Researcher: The binder covers a mostly loop-built surface of a DUF2087 domain-containing protein from Actinomycetes, along with the edge of a helix and a strand.

The target sequence is MSSRSSPPTVGRRLRLPEYADEATRALFRAFVRDGRLVTLPAKSVRRVQLLDHVAQLFEPGLRYTEPVVTRILSAVYDDHATLRRALVDHGFLSRHHGVYWRSGGTVDV

The starting binder is QEYDIDFDGDLSPETLEKMMSQFPKDGKAYEEAKKMFSLNFEYYKNLGDVEKFKAFHKEMIEFAKEDNQ

Computed backbone of the complex, before any changes:
Amino acid sequence: MSSRSSPPTVGRRLRLPEYADEATRALFRAFVRDGRLVTLPAKSVRRVQLLDHVAQLFEPGLRYTEPVVTRILSAVYDDHATLRRALVDHGFLSRHHGVYWRSGGTVDV
Amino acid sequence: QEYDIDFDGDLSPETLEKMMSQFPKDGKAYEEAKKMFSLNFEYYKNLGDVEKFKAFHKEMIEFAKEDNQ
């Protein structure tokens, strides 16, 4: 199974990687239910780790309009505006005049 | 229903019309998908990855269908 050319994700859920280490498994157990984020971690280390997984829903190199960003994030968290702000605040997404793009996070190779 | 996008030229009106031919013509979702194509066409052209562009095009069609209620 390859995710190298995964499209922008409309309706896609958060998925535990098949060969996830124990730290990642624990993170998902605590904050993810049925592929959706139940709450954002209060501590910045775990919050940053979780946001990196959320950022994987966005393809590096693409530009996204805000309605498309909203659709992608709404699939994984009820409060998509808070999630969007967190992604920007922690440097995973950048924005300019309503256009968003990946500016951080792990790159899948 | 053929998916035949010409990557060799600039984003001409003809090329854009082909991209949008499978989209519902009404509502904001059509214009948002059109914006997404305009924002990202040069990226995909320079990348040269036809399969990524086809997947992107398909996702925008789904976006437009779901939002065009």

How are swaps in the binder judged?

Modeller: Every structure and every change in binding here is computed by a prediction model, with nothing measured in a lab. Each variant is built on the best design so far and compared with it.

Researcher: What happens with glutamate in place of Met36 and tyrosine in place of Leu39, both in the second helix?

Modeller: The variant ranks far lower. Met36 rests against target Tyr64, Thr65 and Val68, and Leu39 against target Arg63 and Val99. With a charge and a bulky ring there, no reliable complex emerges, and either swap could be responsible.

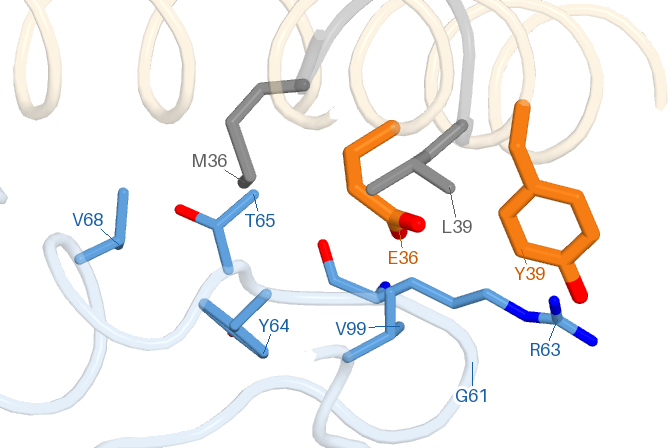
Glutamate at 36 and tyrosine at 39 near target Arg63, Tyr64, Val68 and Val99, with old side chains gray, new ones orange and target residues blue. These views use one predicted model apiece and draw its polar contacts as dashes; the text goes by what most predictions agree on, which may be fewer bonds.

Researcher: And serine in place of Met36, alone?

Modeller: Predicted binding is much weaker, with no dependable placement of the binder. Serine is short and polar, so the patch around target Tyr64 and Val68 probably needs methionine's long, greasy side chain.

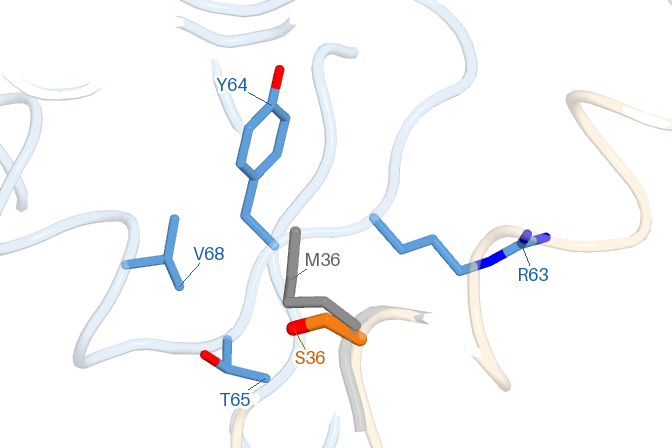
Serine in place of Met36, with target Tyr64, Thr65 and Val68.

Researcher: What about tyrosine in place of Asn40, in the same helix?

Modeller: That is a large predicted loss. Asn40 fits against target Leu62 and Arg63 and hydrogen-bonds to the latter's backbone. A big ring probably cannot reproduce that close polar fit, and the docking becomes uncertain.

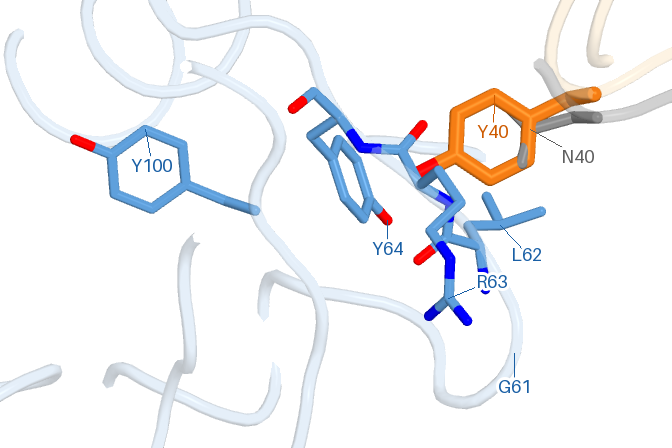
Tyrosine at 40, laid onto the earlier pose, beside target Leu62 and Arg63.

Researcher: Arginine in place of Glu32, with alanine in place of Phe56 in the third helix?

Modeller: The pair ranks far lower. Glu32 hydrogen-bonds to target Thr65 and leans on target Pro67, while Phe56 only grazes target Pro7. The variant finds no convincing pose, which could reflect the reversed charge, the missing ring or both.

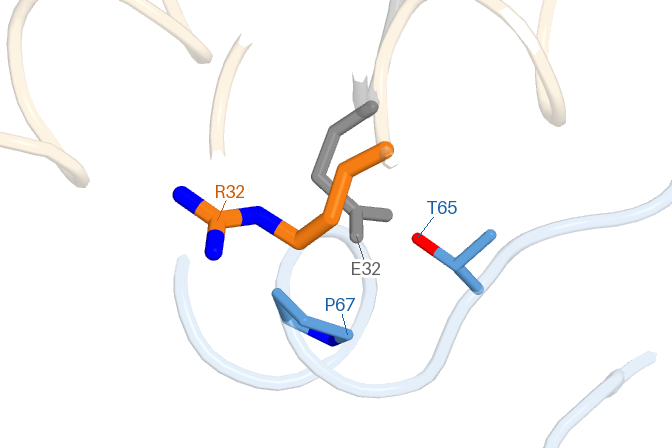
Arginine in place of Glu32, with target Thr65 and Pro67.

Researcher: How does valine fare in place of Ile5, in a loop?

Modeller: Predicted binding is stronger, so this becomes the best design so far and Val5 carries forward. Neither side chain keeps a contact with the target, so direct contacts do not explain the gain.

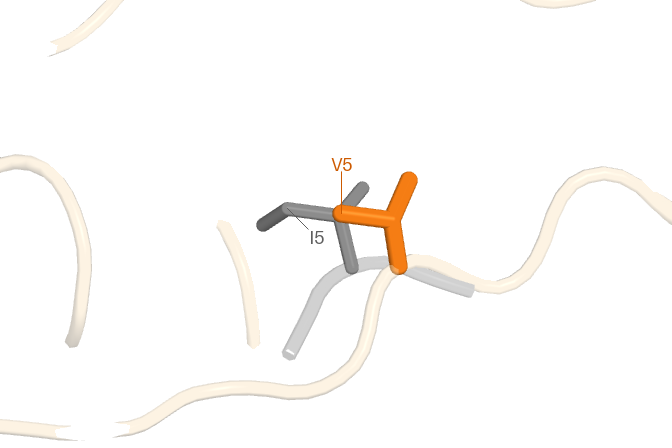
Valine in place of Ile5, with no target residue near enough to draw.

Researcher: Leucine in place of Met20 in the first helix, plus glutamate in place of Asp67 in the third?

Modeller: The ranking is about level, and neither is kept. Position 20 makes no lasting target contact either way. Asp67's salt bridge to target Arg71 disappears, which suggests that bridge is dispensable.

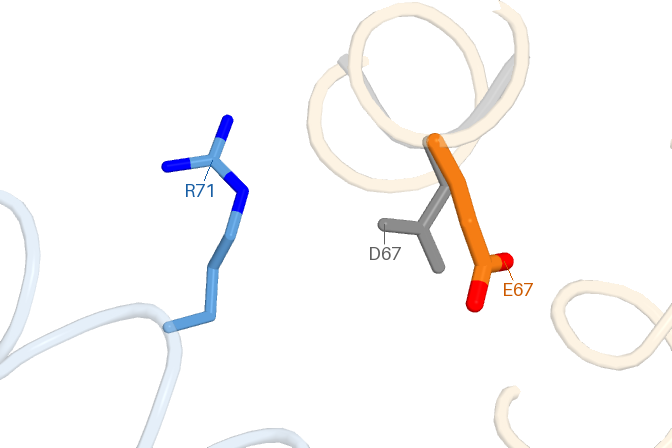
Glutamate in place of Asp67, with target Arg71.

Researcher: What does tryptophan do in place of Phe56?

Modeller: It ranks lower. In the best design so far, Phe56 lies against target Pro7 and Pro8. Tryptophan merely brushes target Leu62, and binder Lys35 loses touch with target Thr65. The larger ring seems a poorer match for the prolines.

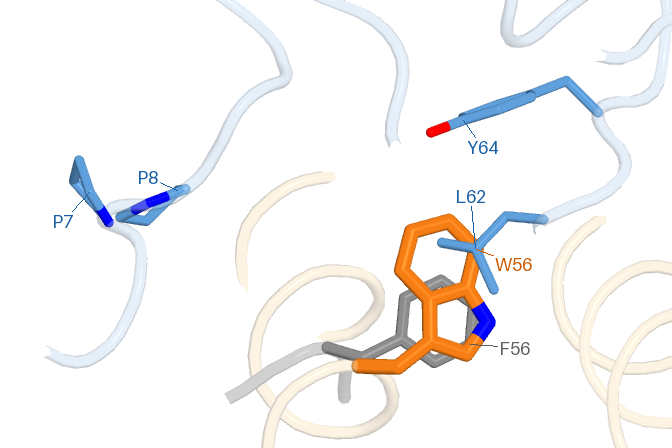
Tryptophan in place of Phe56, with target Pro7, Pro8 and Leu62.

Researcher: And glutamate in place of Asp67 by itself?

Modeller: Predicted binding is essentially unchanged, so Asp67 stays. Here the longer acid keeps the salt bridge and also lies against target Arg71, while binder Lys52 reaches target Ser5. The added contacts bring no evident benefit.

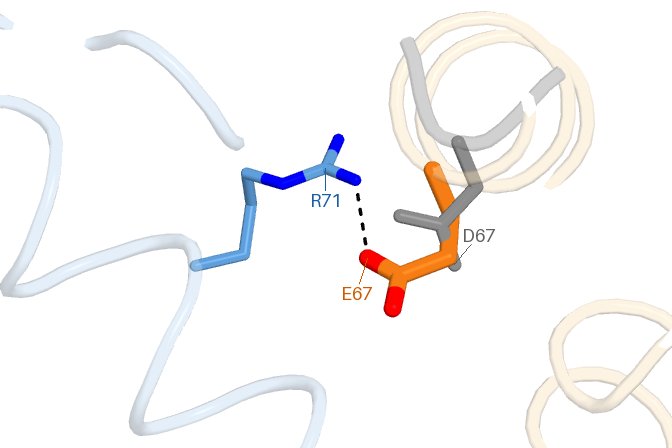
The lone swap of Asp67 to glutamate, with target Arg71.

Researcher: Valine in place of Phe56, together with glutamine in place of Phe63?

Modeller: This is a predicted loss. Phe63, in the third helix, nestles against target Val10, Val68 and Arg71, with a backbone hydrogen bond to that arginine. The binder now docks differently: Gln63 skims target Glu59 and Tyr64, and Val56 meets target Leu62 instead of the prolines. Losing either ring's nonpolar surface could contribute.

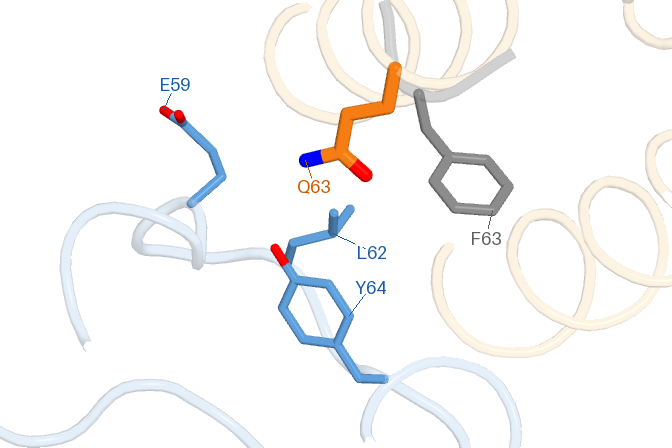
Glutamine at 63, with the old binder laid onto the new pose, near target Glu59, Leu62 and Tyr64.

Researcher: What of asparagine in place of Lys35 and glutamine in place of Glu66?

Modeller: They rank lower. The shorter Asn35 hardly reaches target Thr65, where lysine rested, and neutral Gln66 gives up the salt bridge to target Arg71. The binder shifts, bringing its Phe56 onto target Leu62 but breaking its Tyr43's hydrogen bond to target Glu59. The two swaps' effects cannot be separated.

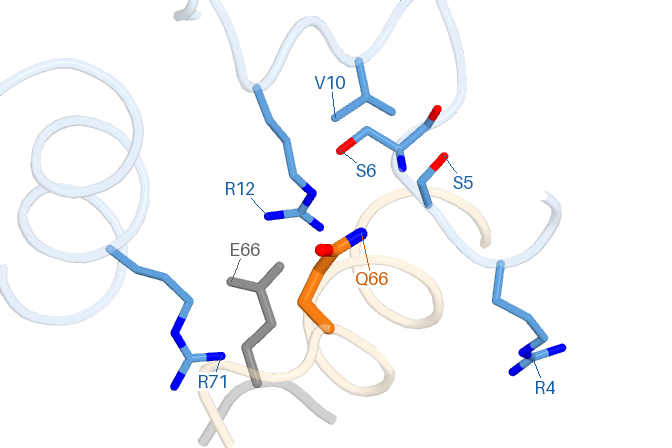
Glutamine in place of Glu66, with target Val10, Arg12 and Arg71.

Researcher: Isoleucine in place of the binder's Glu59, with tyrosine in place of Glu66?

Modeller: Predicted binding is far weaker. Position 59, in the third helix, trades target Thr9 for target Tyr64, and Tyr66 touches target Arg71 without a charge to pair with it. As the pose moves, binder Asp67 also loses its bridge to that arginine, and binder Tyr43 lets go of target Glu59 and Leu62. The new nonpolar contacts apparently do not compensate.

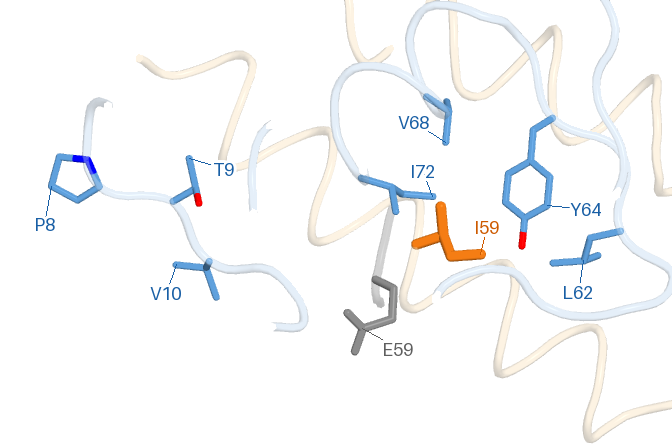
Isoleucine in place of binder Glu59, with target Thr9, Tyr64 and Val68.

Researcher: How about lysine in place of Tyr43, in the second helix?

Modeller: It ranks much lower. Tyr43 covers target Gly61 and Leu62 and hydrogen-bonds to target Glu59. Lysine retains only the glycine contact and forms no salt bridge. A flat ring with a polar tip seems to suit this loop better than a flexible positive chain.

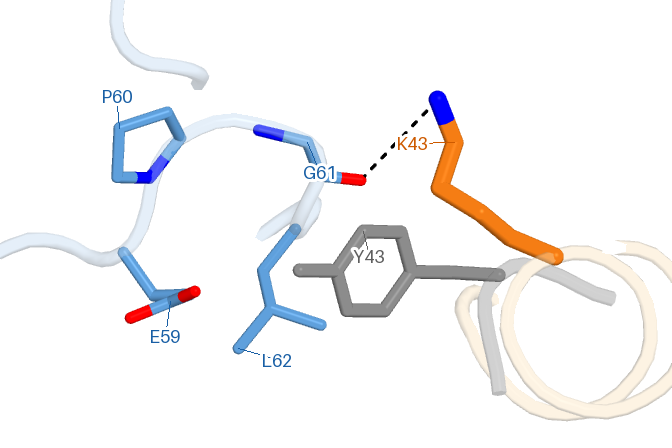
Lysine in place of Tyr43, with target Glu59, Gly61 and Leu62.

Researcher: Glutamine in place of Glu32, and serine in place of Asn40?

Modeller: The predicted loss is large, and no trustworthy pose remains. Serine may be too short to bond to target Arg63's backbone, but the loss of charge beside target Thr65 could matter too.

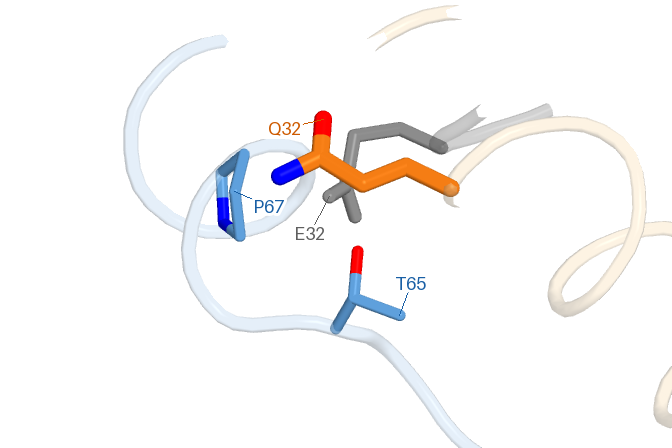
Glutamine at 32, laid onto the earlier pose, near target Thr65 and Pro67.

Researcher: What about valine in place of Phe56 alone?

Modeller: It ranks far lower, with no clear docking. Valine probably offers too little surface for target Pro7 and Pro8, or for the binder's own core. The drop was smaller alongside Gln63, in a different pose, so these effects do not simply add.

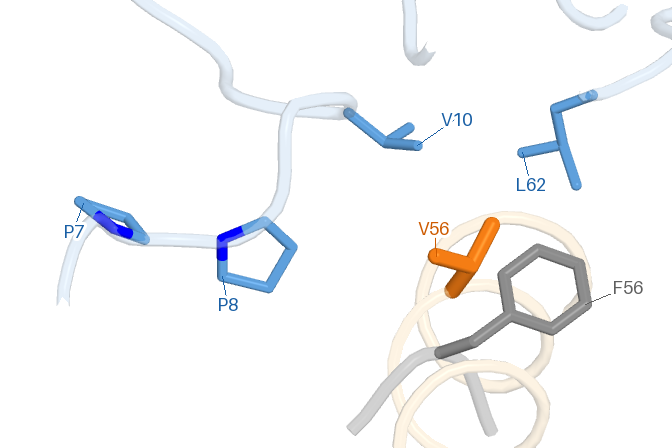
Valine in place of Phe56, with target Pro7, Pro8 and Leu62.

Researcher: Aspartate in place of Glu42, in the second helix?

Modeller: Predicted binding holds about even, and the swap is set aside. Neither acid engages the target consistently, and the charge is conserved.

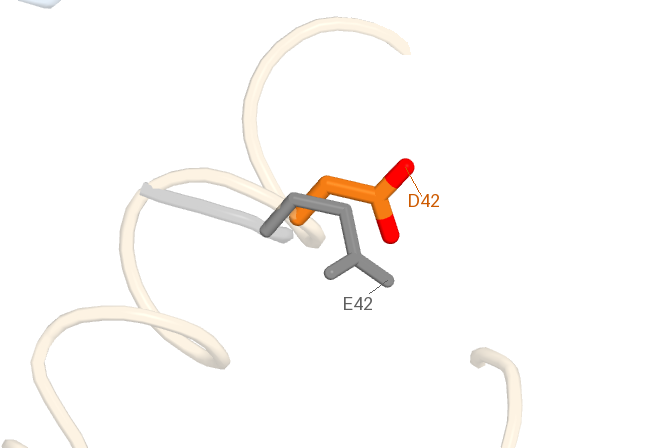
Aspartate in place of Glu42, with no target residue in drawing range.

Researcher: Phenylalanine in place of Leu39, with glutamine in place of the binder's Glu59?

Modeller: The variant ranks about the same and is not adopted. Position 39 moves from target Val99 to Arg63, and position 59 from target Thr9 to Val10, bonding to its backbone. In the shifted pose, binder Tyr43 and Tyr44 gain hydrogen bonds to target Pro60's backbone and target Glu59, respectively. Binder Glu32 leaves target Thr65 and Pro67 for Gly98, and binder Lys35 also leaves that threonine. These exchanges seem to balance.

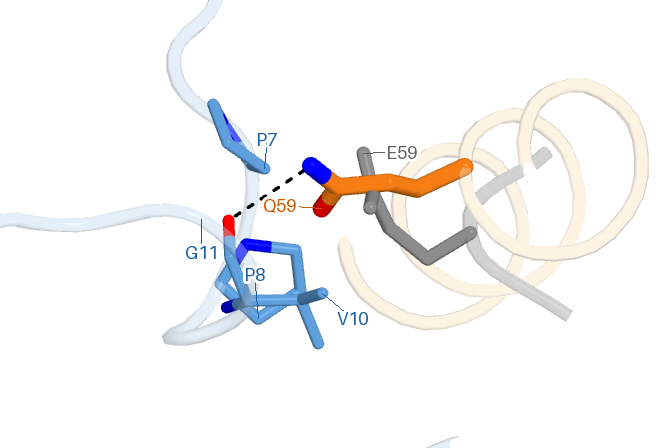
Glutamine at binder position 59, with the old binder laid onto the new pose, near target Pro8 and Val10.

Researcher: And serine in place of Tyr44?

Modeller: Predicted binding is much weaker, and the binder has no well-defined position. Tyr44 sits against target Leu62, and little serine probably leaves that hydrophobic side chain uncovered.

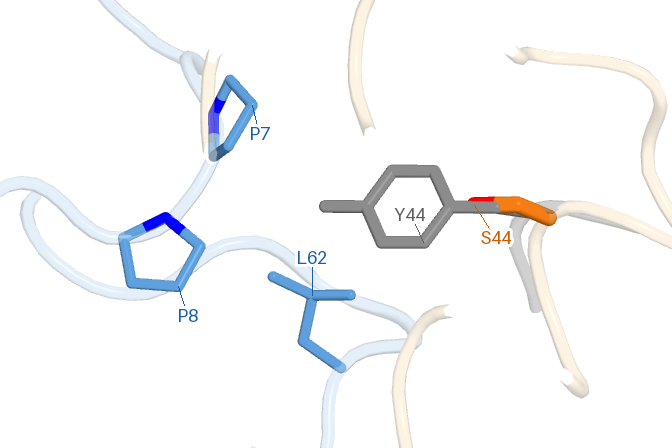
Serine at 44, laid onto the earlier pose, near target Pro7, Pro8 and Leu62.

Researcher: Aspartate in place of Asn40, plus glutamate in place of Phe63?

Modeller: Together they rank far lower, without a credible complex. Aspartate lacks asparagine's hydrogen-bond donor, which may be needed at target Arg63's backbone, and glutamate replaces a ring beside target Val10 and Val68 with a charge. Either could account for it.

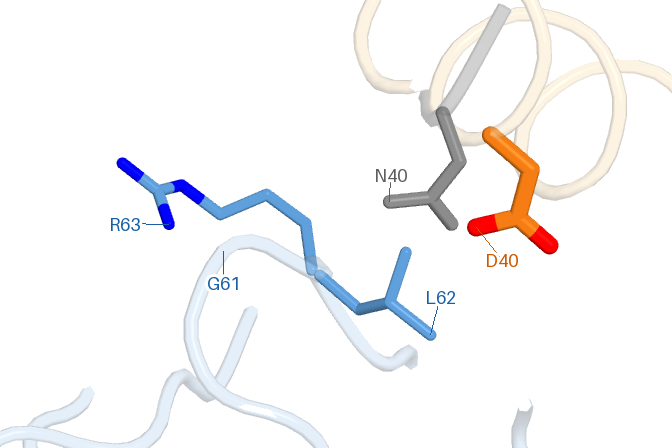
Aspartate at 40, laid onto the earlier pose, beside target Leu62 and Arg63.

Researcher: Glutamate in place of Lys25, in a loop, with aspartate in place of Glu32?

Modeller: This is a large predicted gain, and both carry forward. Position 25 has no persistent target contact before or after. The shorter Asp32 meets target Gly98 instead of Thr65 and Pro67. As the binder slides, its Lys35 leaves target Thr65 to bond to target His97's backbone and rest on target Val99, and its Met36 adds target Arg63. Binder Leu39 loses target Val99, and binder Lys52 its salt bridge to target Glu59. The new seating may help, as may a more negative binder facing an arginine-rich target, but neither swap is isolated.

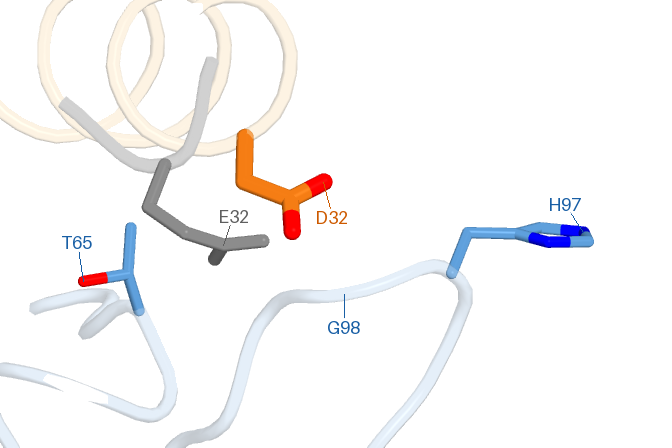
Aspartate at 32, with the old binder laid onto the new pose, near target Thr65, His97 and Gly98.

Researcher: Which design is best overall?

Modeller: That one, with Val5, Glu25 and Asp32. It ranks far above the start, and its interface is confidently predicted.

Its sequence is QEYDVDFDGDLSPETLEKMMSQFPEDGKAYEDAKKMFSLNFEYYKNLGDVEKFKAFHKEMIEFAKEDNQ

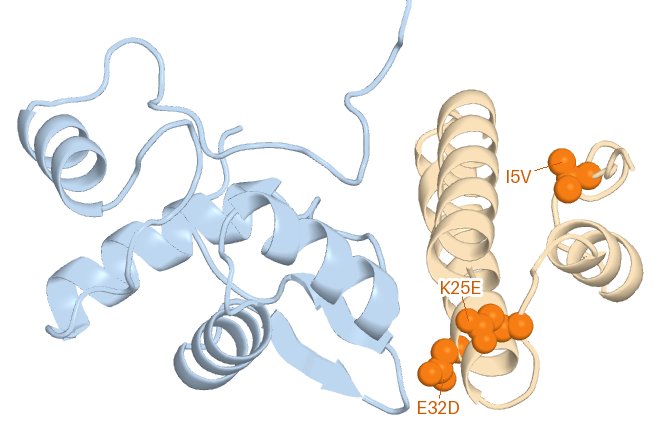
The final complex, with the target pale blue, the binder pale orange and side chains that differ from the start as orange spheres.

Researcher: So what does this target want from a binder?

Modeller: The predictions favor a second helix laid along the target's Glu59 to Thr65 loop. On the binder, that means long, nonpolar Met36 against target Tyr64 and Val68, a small amide at 40 for target Arg63's backbone, and tyrosines at 43 and 44 over target Leu62. Asp32 and Lys35 reach target His97 to Val99, though Asp32's evidence is shared with Glu25.

In the third helix, they favor keeping Phe56, although it makes no steady target contact in the final pose. Binder Glu59 hydrogen-bonds to target Thr9 and Val10, and binder Met60 touches target Thr9 and Val68. Keeping Phe63 against target Pro67, Val68 and Arg71, and an acid at 66 for that arginine, also looks favorable, though only paired swaps support this.

The predictions argue against serine at 36 or 44, tyrosine at 40, lysine at 43, and valine or tryptophan at 56. Conservative changes at 42 and 67 make little difference, and extra contacts alone do not ensure stronger predicted binding.